Scientist: The target is a response regulatory domain-containing protein from Planctomycetota.

Target sequence: MPKKVLVIDDNVDITRALTVRLRATGYELILAPDGATGLETARVERPDVILLDIRMPGIDGFEVNRRLKAIPELAEVPVIFLSAHTQGTVRQKAWAAGGECFLRKPYDAGQLMAVIEAVTGRTKSRST

Starting nanobody, numbered sequentially: EVQLVESGGGLVQAGGSLRLSCVASGIAIGFFGMAWYRQPPGNERDWVATIGNRRTYYADSVKGRFTVSRDNAKNTLYLQMNSLEPEDTATYYCWDITDNIWGQGTLVTVSS

Predicted starting complex, target first:
């Protein structure tokens, strides 16, 4: 089965560019534009990895993560936090909250693909 | 400025072991996801191992033979490579996932 990637990020344009890259590599990509939608989608889809923007309108990424961790079926799903803020306290808070990795925005598609591979155990085998 | 410097590569016979080191400066690696990649001669860079906040991850080709670890006091990432085979021959790179910073690499050659 292909690995499912859930992206919870309110920036649709960046997410669309990543959608093309992820689908070309064989990942099943699922998009949620906010925290509330993201939580419901995670419960239904049971993704293999969650990319979670910290700053979002409504419930933010830390609160989404807290609620994910409170759901037993989702508590062990690796969470990769995304943030434009690089201040040390944000990184330390993401680490303490149990995020597996933290990516600084803006990130390139190659960096994102590599981190997804690295935390899902999925390698891209190509005969080229 | 973030810099990563790999060392510990060299020539080793099949079945042997090496430990690679990646010394970091400009960051405290204890709060970072870090990875090892390798580039076999004439090939693309392949993922080897990752150390995250909660787990370590390994490519199938190295599971049971390679172990990633870190020493926060020395700010150093390690890759212990056991039961080496000729197909493990590559330049090995460490990668700071968060900052997208790569080291310059260290060459490992495994001979028959």
């Amino acid at each position: 089965m292909p690995k499912k990637v859930l992206v919870i990020d309110d920036n649709v344009d960046i997410t669309r560019a990543l959608t093309v890259r992820l689908r070309a590599t064989g990942y099943e990509l699922i998009l949620a534009p906010d925290g509330a939608t993201g939580l419901e989608t995670a419960r239904v889809e049971r993704p293999d990895v969650i990319l979670l923007d910290i700053r979002m309108p409504g419930i933010d990424g830390f609160e989404v993560n807290r609620r994910l961790k409170a759901i037993p079926e989702l508590a062990e799903v690796p969470v990769i936090f995304l943030s434009a803020h690089t201040q040390g306290t944000v990184r330390q808070k993401a680490w303490a909250a149990g995020g597996e990795c933290f990516l600084r925005k803006p990130y390139d598609a190659g960096q994102l693909m590599a981190v997804i591979e690295a935390v899902t155990g999925r390698t891209k085998s190509r005969s080229t | 400025e973030v810099q990563l410097v790999e060392s510990g590569g060299g020539l080793v016979q099949a079945g042997g072991s090496l430990r690679l080191s990646c010394v970091a400066s400009g960051i405290a690696i204890g709060f970072f996801g870090m990875a090892w990649y390798r580039q076999p001669p004439g090939n693309e860079r392949d993922w080897v191992a990752t150390i995250g906040n909660r787990r370590t991850y390994y490519a199938d080709s190295v599971k049971g033979r390679f172990t990633v670890s870190r020493d926060n006091a020395k700010n150093t990432l390690y890759l212990q490579m056991n039961s080496l085979e000729p197909e493990d021959t590559a330049t090995y790179y460490c990668w700071d996932i968060t900052d997208n910073i790569w080291g310059q690499g260290t060459l490992v050659t495994v001979s028959s």

Colleague: All the structures and binding effects we discuss are computed predictions, not measurements.

Scientist: What does F31Y do? The binder's F31, in CDR1, rests against Q92 and W95 on a target helix.

Colleague: Predicted binding is essentially unchanged, so the parent sequence stays. Tyrosine touches the same residues, and its hydroxyl finds no hydrogen-bond partner on the target.

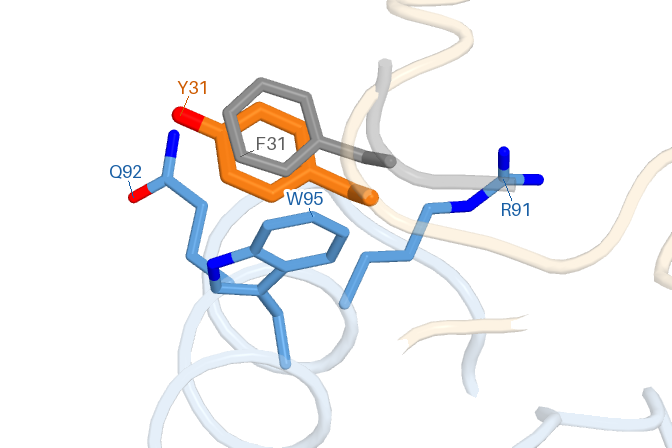
F31Y near target R91, Q92 and W95, with the old side chain gray, the new one orange and target residues blue. Here and below, any dashes link polar atoms that lie close in one sampled model; only those that persist from model to model count as bonds in the text.

Scientist: And D99E, in CDR3? The aspartate forms salt bridges with the target's R91 and R104.

Colleague: It is predicted to be tolerated, without a gain, and we keep aspartate. Glutamate retains both bridges and hydrogen-bonds to target T86, while binder N53 loses a hydrogen bond to target W95. Either acid seems to suit these arginines.

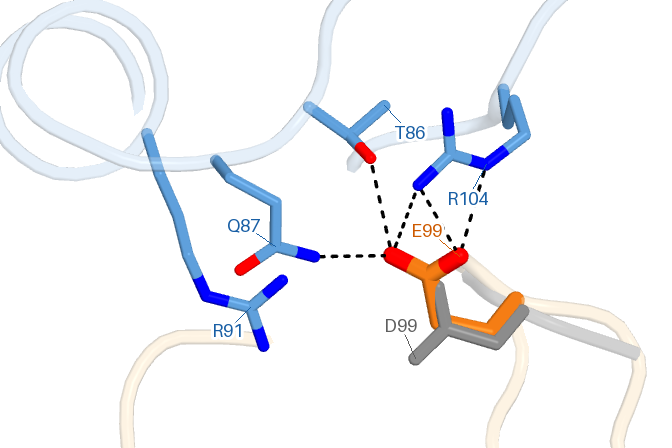
D99E with target T86, Q87, R91 and R104.

Scientist: How about R54K, in CDR2? The arginine bridges to target E76, hydrogen-bonds to the A75 backbone, touches G98 and lies near the like-charged K69. Its backbone binds E100.

Colleague: Predicted binding is stronger, and this mutant becomes the parent sequence. Lysine keeps the G98 contact and the backbone bond, gives up A75 and E76, and is no longer close to K69. Relief of that repulsion may outweigh the lost salt bridge.

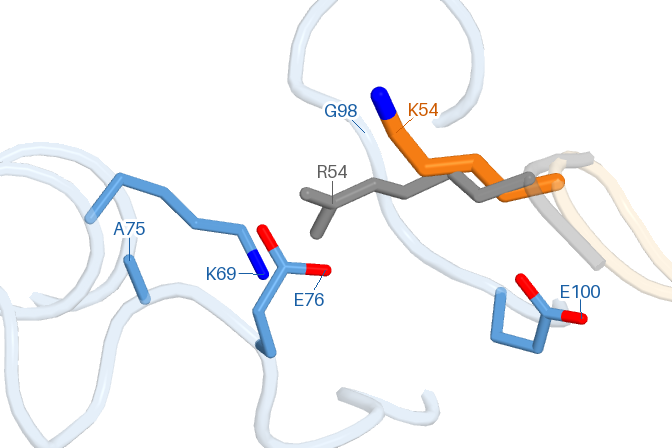
R54K with target K69, A75, E76, G98 and E100.

Scientist: What happens with G30A? That CDR1 glycine only grazes the target's W95.

Colleague: It is expected to reduce affinity sharply, so it is dropped. Alanine also just brushes W95, and the contacts don't explain the loss. Perhaps it costs the loop glycine's flexibility while reaching nothing in return.

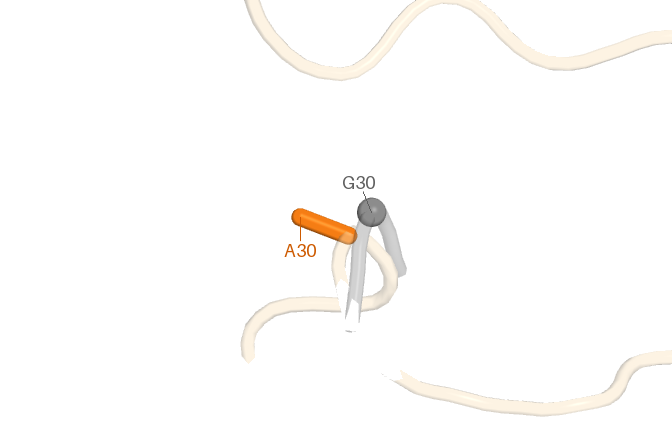
G30A, with no target residue close enough to be drawn.

Scientist: Take I97F, in CDR3. The isoleucine lies against Q111 and V115 on another target helix, and its backbone hydrogen-bonds to Q111.

Colleague: The predicted effect is negative, and isoleucine stays. Phenylalanine holds the backbone bond and the V115 contact but no longer nestles against Q111. Contacts also shift around CDR1, suggesting that the ring fits awkwardly and disturbs its neighbours.

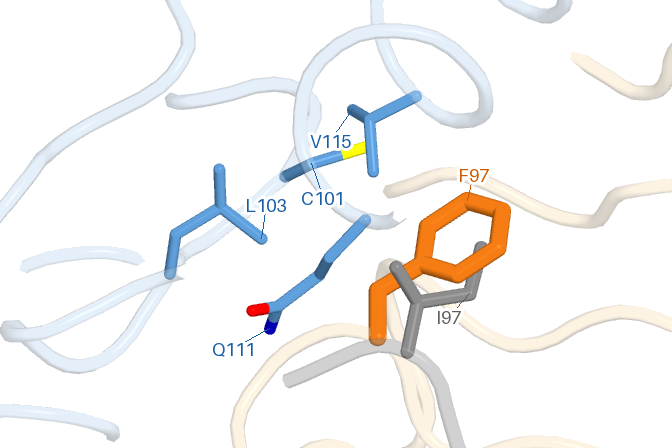
I97F with target C101, L103, Q111 and V115.

Scientist: What about G30L, replacing the glycine that skims target W95?

Colleague: This is predicted to improve binding, and it joins K54 in the parent sequence. Leucine lies against the target's Q92 and W95, taking over from binder F31, and its backbone hydrogen-bonds to R91. Binder F32 gains contacts with target A94, W95 and C101. Unlike alanine, leucine is apparently long enough to anchor the loop on this helix.

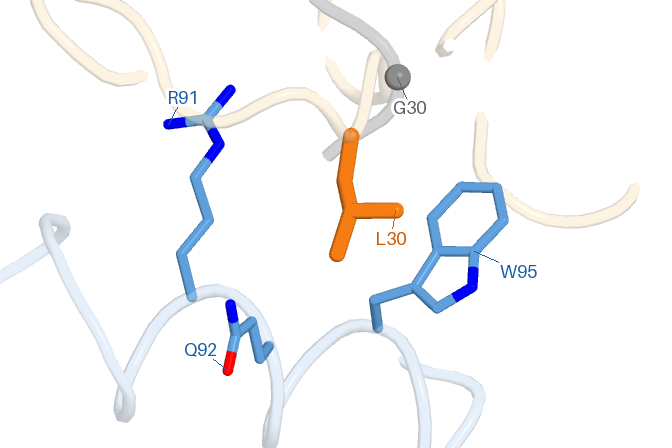
G30L with target R91, Q92 and W95.

Scientist: Then G33L, also in CDR1? The glycine has only glancing contact with target E100 and C101.

Colleague: Predicted binding is much weaker, so glycine remains. Leucine reaches the target's C101, V115 and V119, but binder N53 loses its backbone pairing and side-chain contact with E100, and framework W47 leaves target A118. The added bulk probably wedges the surrounding interface apart.

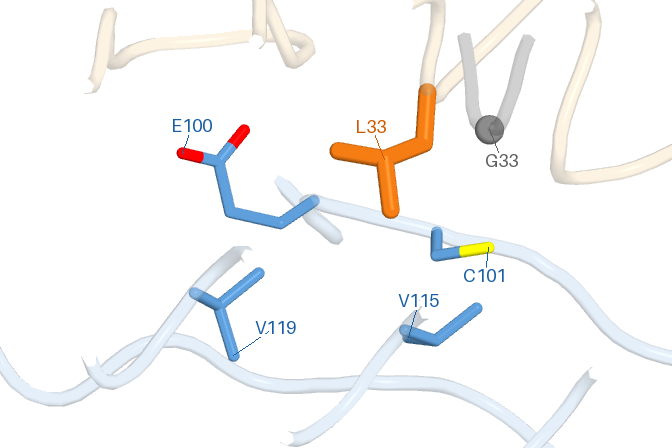
G33L with target E100, C101, V115 and V119.

Scientist: What does L30E do? The leucine covers target Q92 and W95, with a backbone bond to R91.

Colleague: It is predicted to be severely damaging and is discarded. The pose shifts, glutamate hardly reaches W95, and binder F32 loses target A94, W95 and C101 as F31 returns to the helix. A charged group is probably a poor substitute for leucine against tryptophan's ring.

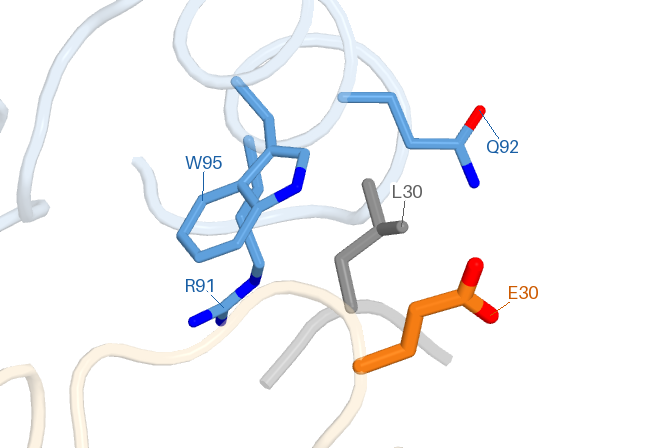
L30E with target R91, Q92 and W95.

Scientist: Consider F31L together with N100D. Binder F31 now scarcely meets target W95, and N100, in CDR3, touches target Q111.

Colleague: The predicted effect is neutral, and neither is kept. L31 remains peripheral, while D100 still touches Q111 but sits near the target's D108, another negative charge. The pair is tolerated in the model, though their separate effects are unknown.

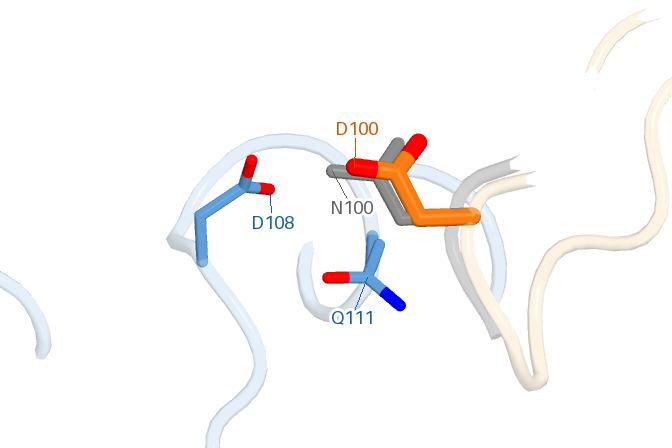
N100D with target D108 and Q111.

Scientist: And L30Y, where the leucine lies over target Q92 and W95 and bonds through its backbone to R91?

Colleague: That is predicted to impair binding, so leucine stays. Tyrosine contacts Q92 and W95 and hydrogen-bonds to Q92, but the R91 bond goes, as does a backbone bond from binder N53 to target E100. The rigid ring may seat the loop less comfortably.

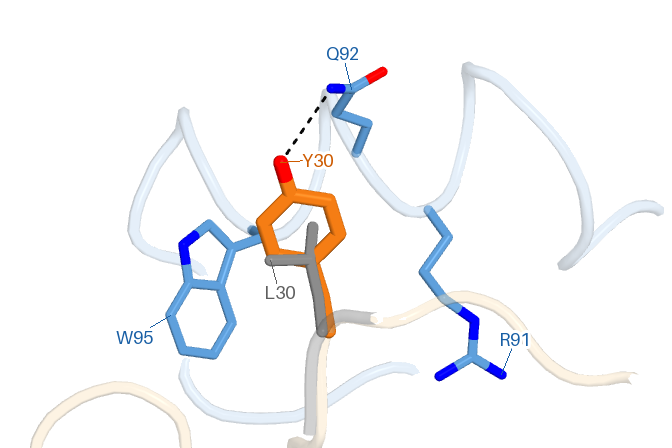
L30Y with target R91, Q92 and W95.

Scientist: How does L30I compare, starting from those same leucine contacts?

Colleague: Predicted binding is about equal, and the parent sequence stands. Isoleucine preserves the R91 bond and both side-chain contacts. It loses the N53 backbone bond too, so that loss alone is unlikely to explain tyrosine's result. The position seems to prefer a sizeable aliphatic group.

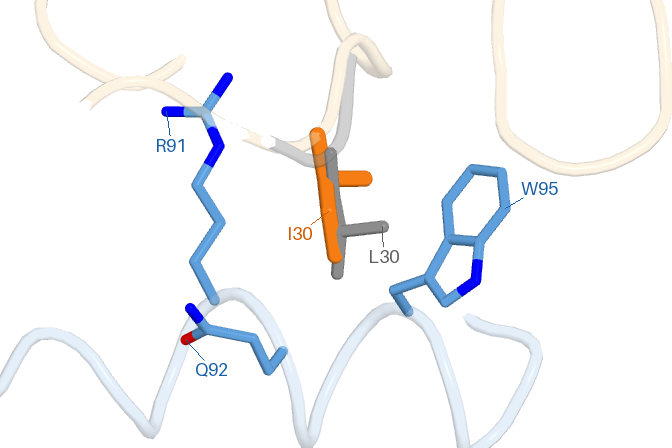
L30I with target R91, Q92 and W95.

Scientist: What about T98I, in CDR3? The threonine touches target T86 and the strand residues F102 and L103. It hydrogen-bonds to the F102 backbone and pairs backbone to backbone with R104.

Colleague: The mutation is predicted to be tolerated but brings no advantage, so it isn't adopted. Isoleucine loses those hydrogen bonds and leans on R91 and F102. Nonpolar contact may make up the difference.

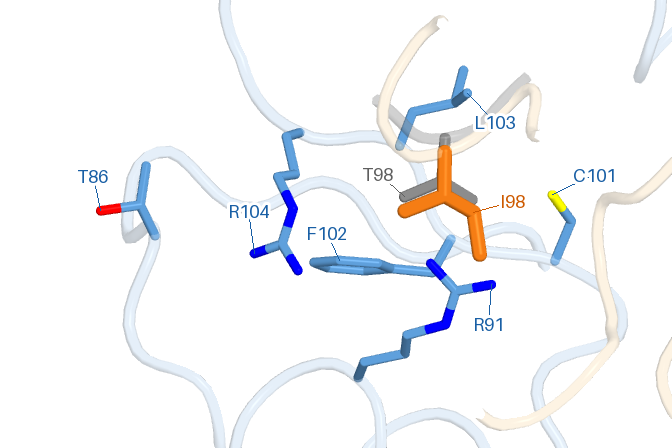
T98I with target T86, R91, C101, F102, L103 and R104.

Scientist: And G33R, at the glycine lying lightly against target E100 and C101?

Colleague: The predicted effect is strongly negative, and we keep glycine. No reliable binding arrangement emerges, so there are no new contacts to interpret. Taken with leucine, this suggests there is too little room for a large side chain, even one whose charge complements E100.

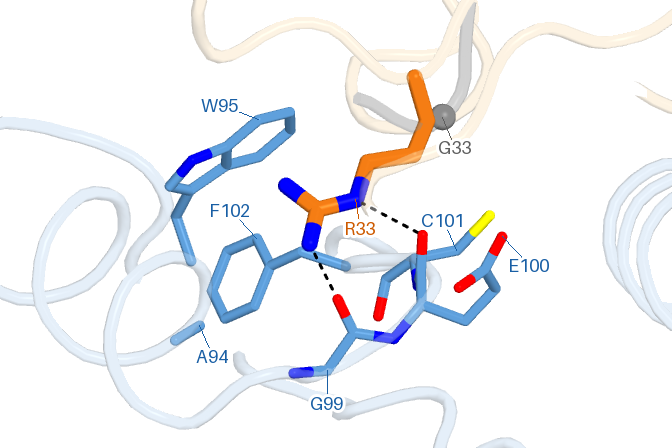
G33R with target A94, W95, G99, E100, C101 and F102.

Scientist: What about R55G with T98S? Binder R55, in CDR2, forms a salt bridge and a hydrogen bond with target E76, and its backbone binds E100. T98 hydrogen-bonds to target F102 and R104 and touches T86 and L103.

Colleague: Together they are expected to enhance affinity, and both enter the parent sequence. G55 gives up E76 but keeps the E100 bond. S98 keeps its strand hydrogen bonds and F102 contact while releasing T86 and L103. Smaller residues may let the loops settle more easily, but neither mutation can be credited alone.

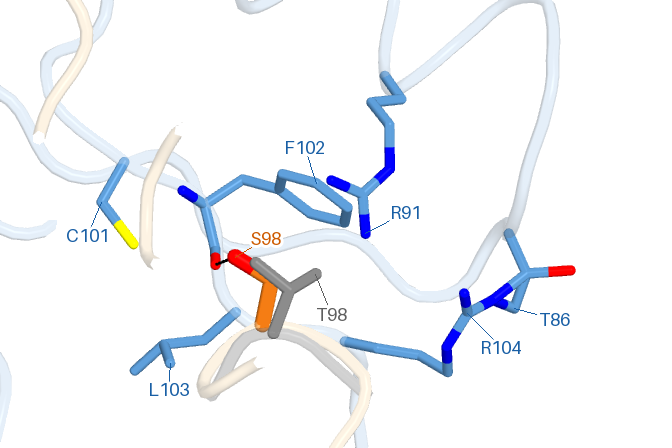
T98S with target T86, R91, C101, F102, L103 and R104.

Scientist: How does I97V fare? The isoleucine now touches target Q111, A114 and V115, with its backbone bond to Q111.

Colleague: Predicted binding holds level, and isoleucine is retained. Valine loses A114 but keeps the rest. A compact branched side chain seems sufficient here, and better suited than phenylalanine.

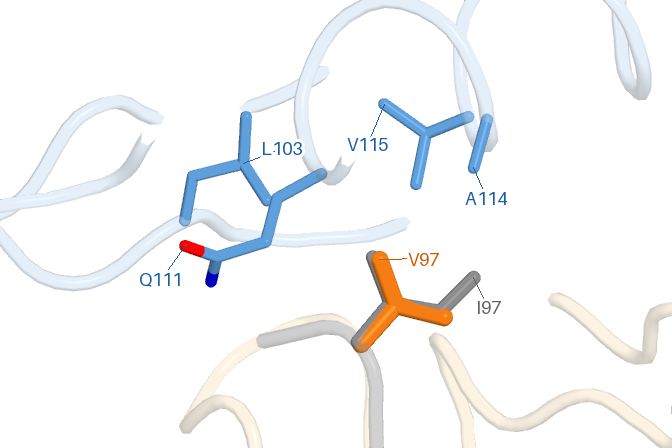
I97V with target L103, Q111, A114 and V115.

Scientist: And S98F? The serine sits against target F102 and hydrogen-bonds to the backbone of F102 and R104.

Colleague: It is predicted to impair binding greatly, so serine stays. The ring touches the target's R91, F102, L103 and R104, but the hydrogen bonds vanish and binder I97 loses target A114. Isoleucine also lost those bonds without an overall predicted cost, so the ring's bulk is the likelier problem.

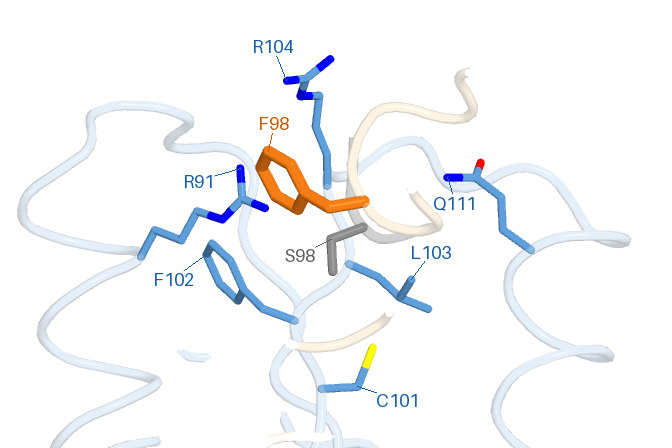
S98F with target R91, C101, F102, L103, R104 and Q111.

Scientist: What does K54Y do? The lysine now engages only target E100, through its backbone.

Colleague: No real change in affinity is predicted, and lysine remains. Tyrosine keeps that bond and touches target G98. A positive charge appears unnecessary here, which fits the idea that arginine's approach to K69 was a liability.

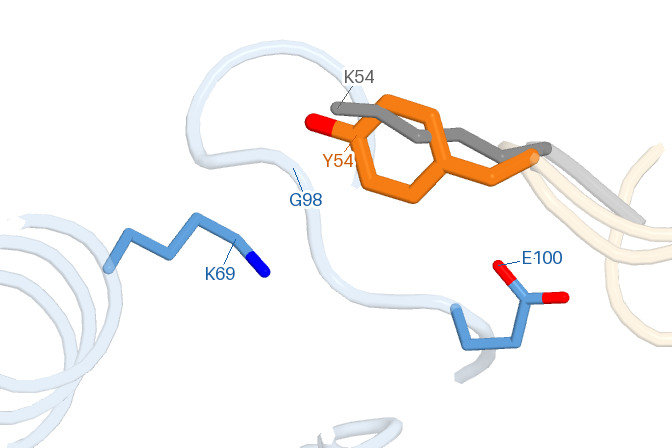
K54Y with target K69, G98 and E100.

Scientist: Which design comes out best overall?

Colleague: The one carrying G30L, R54K, R55G and T98S. Its predicted binding is much stronger than that of the starting nanobody, and its interface is modelled with confidence.

Final sequence: EVQLVESGGGLVQAGGSLRLSCVASGIAILFFGMAWYRQPPGNERDWVATIGNKGTYYADSVKGRFTVSRDNAKNTLYLQMNSLEPEDTATYYCWDISDNIWGQGTLVTVSS

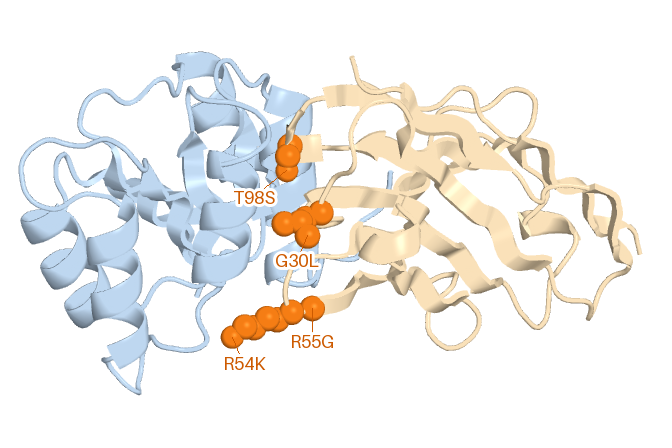
The whole final complex, with the target pale blue, the binder pale orange and side chains that differ from the start as orange spheres.

Scientist: So what does this target want from a binder?

Colleague: The predictions favor nonpolar cover for the target helix bearing R91, Q92 and W95, supplied by leucine or isoleucine at binder position 30 and by F32, which also reaches the adjacent strand. In CDR2, binder N53, the backbone at 54 and 55, and Y57 hydrogen-bond to target E100, while salt bridges to E76 look dispensable.

In CDR3, they favor isoleucine or valine at 97 against target Q111 and V115, and a modest side chain at 98, such as serine, beside F102 and R104. Either acid at 99 pairs with target R91 and R104, and binder D96 also bridges to R91. The binder's W47, T50, Y57 and its own W95 cover the target helix from Q111 to V119, though no mutant probes them.

The substitutions to avoid, by these predictions, are large side chains in place of binder G33, phenylalanine at 97 or 98, and alanine, glutamate or tyrosine at 30. Arginine at 54, near target K69, is also disfavored. Extra contacts appear to help only when the surrounding backbone still fits.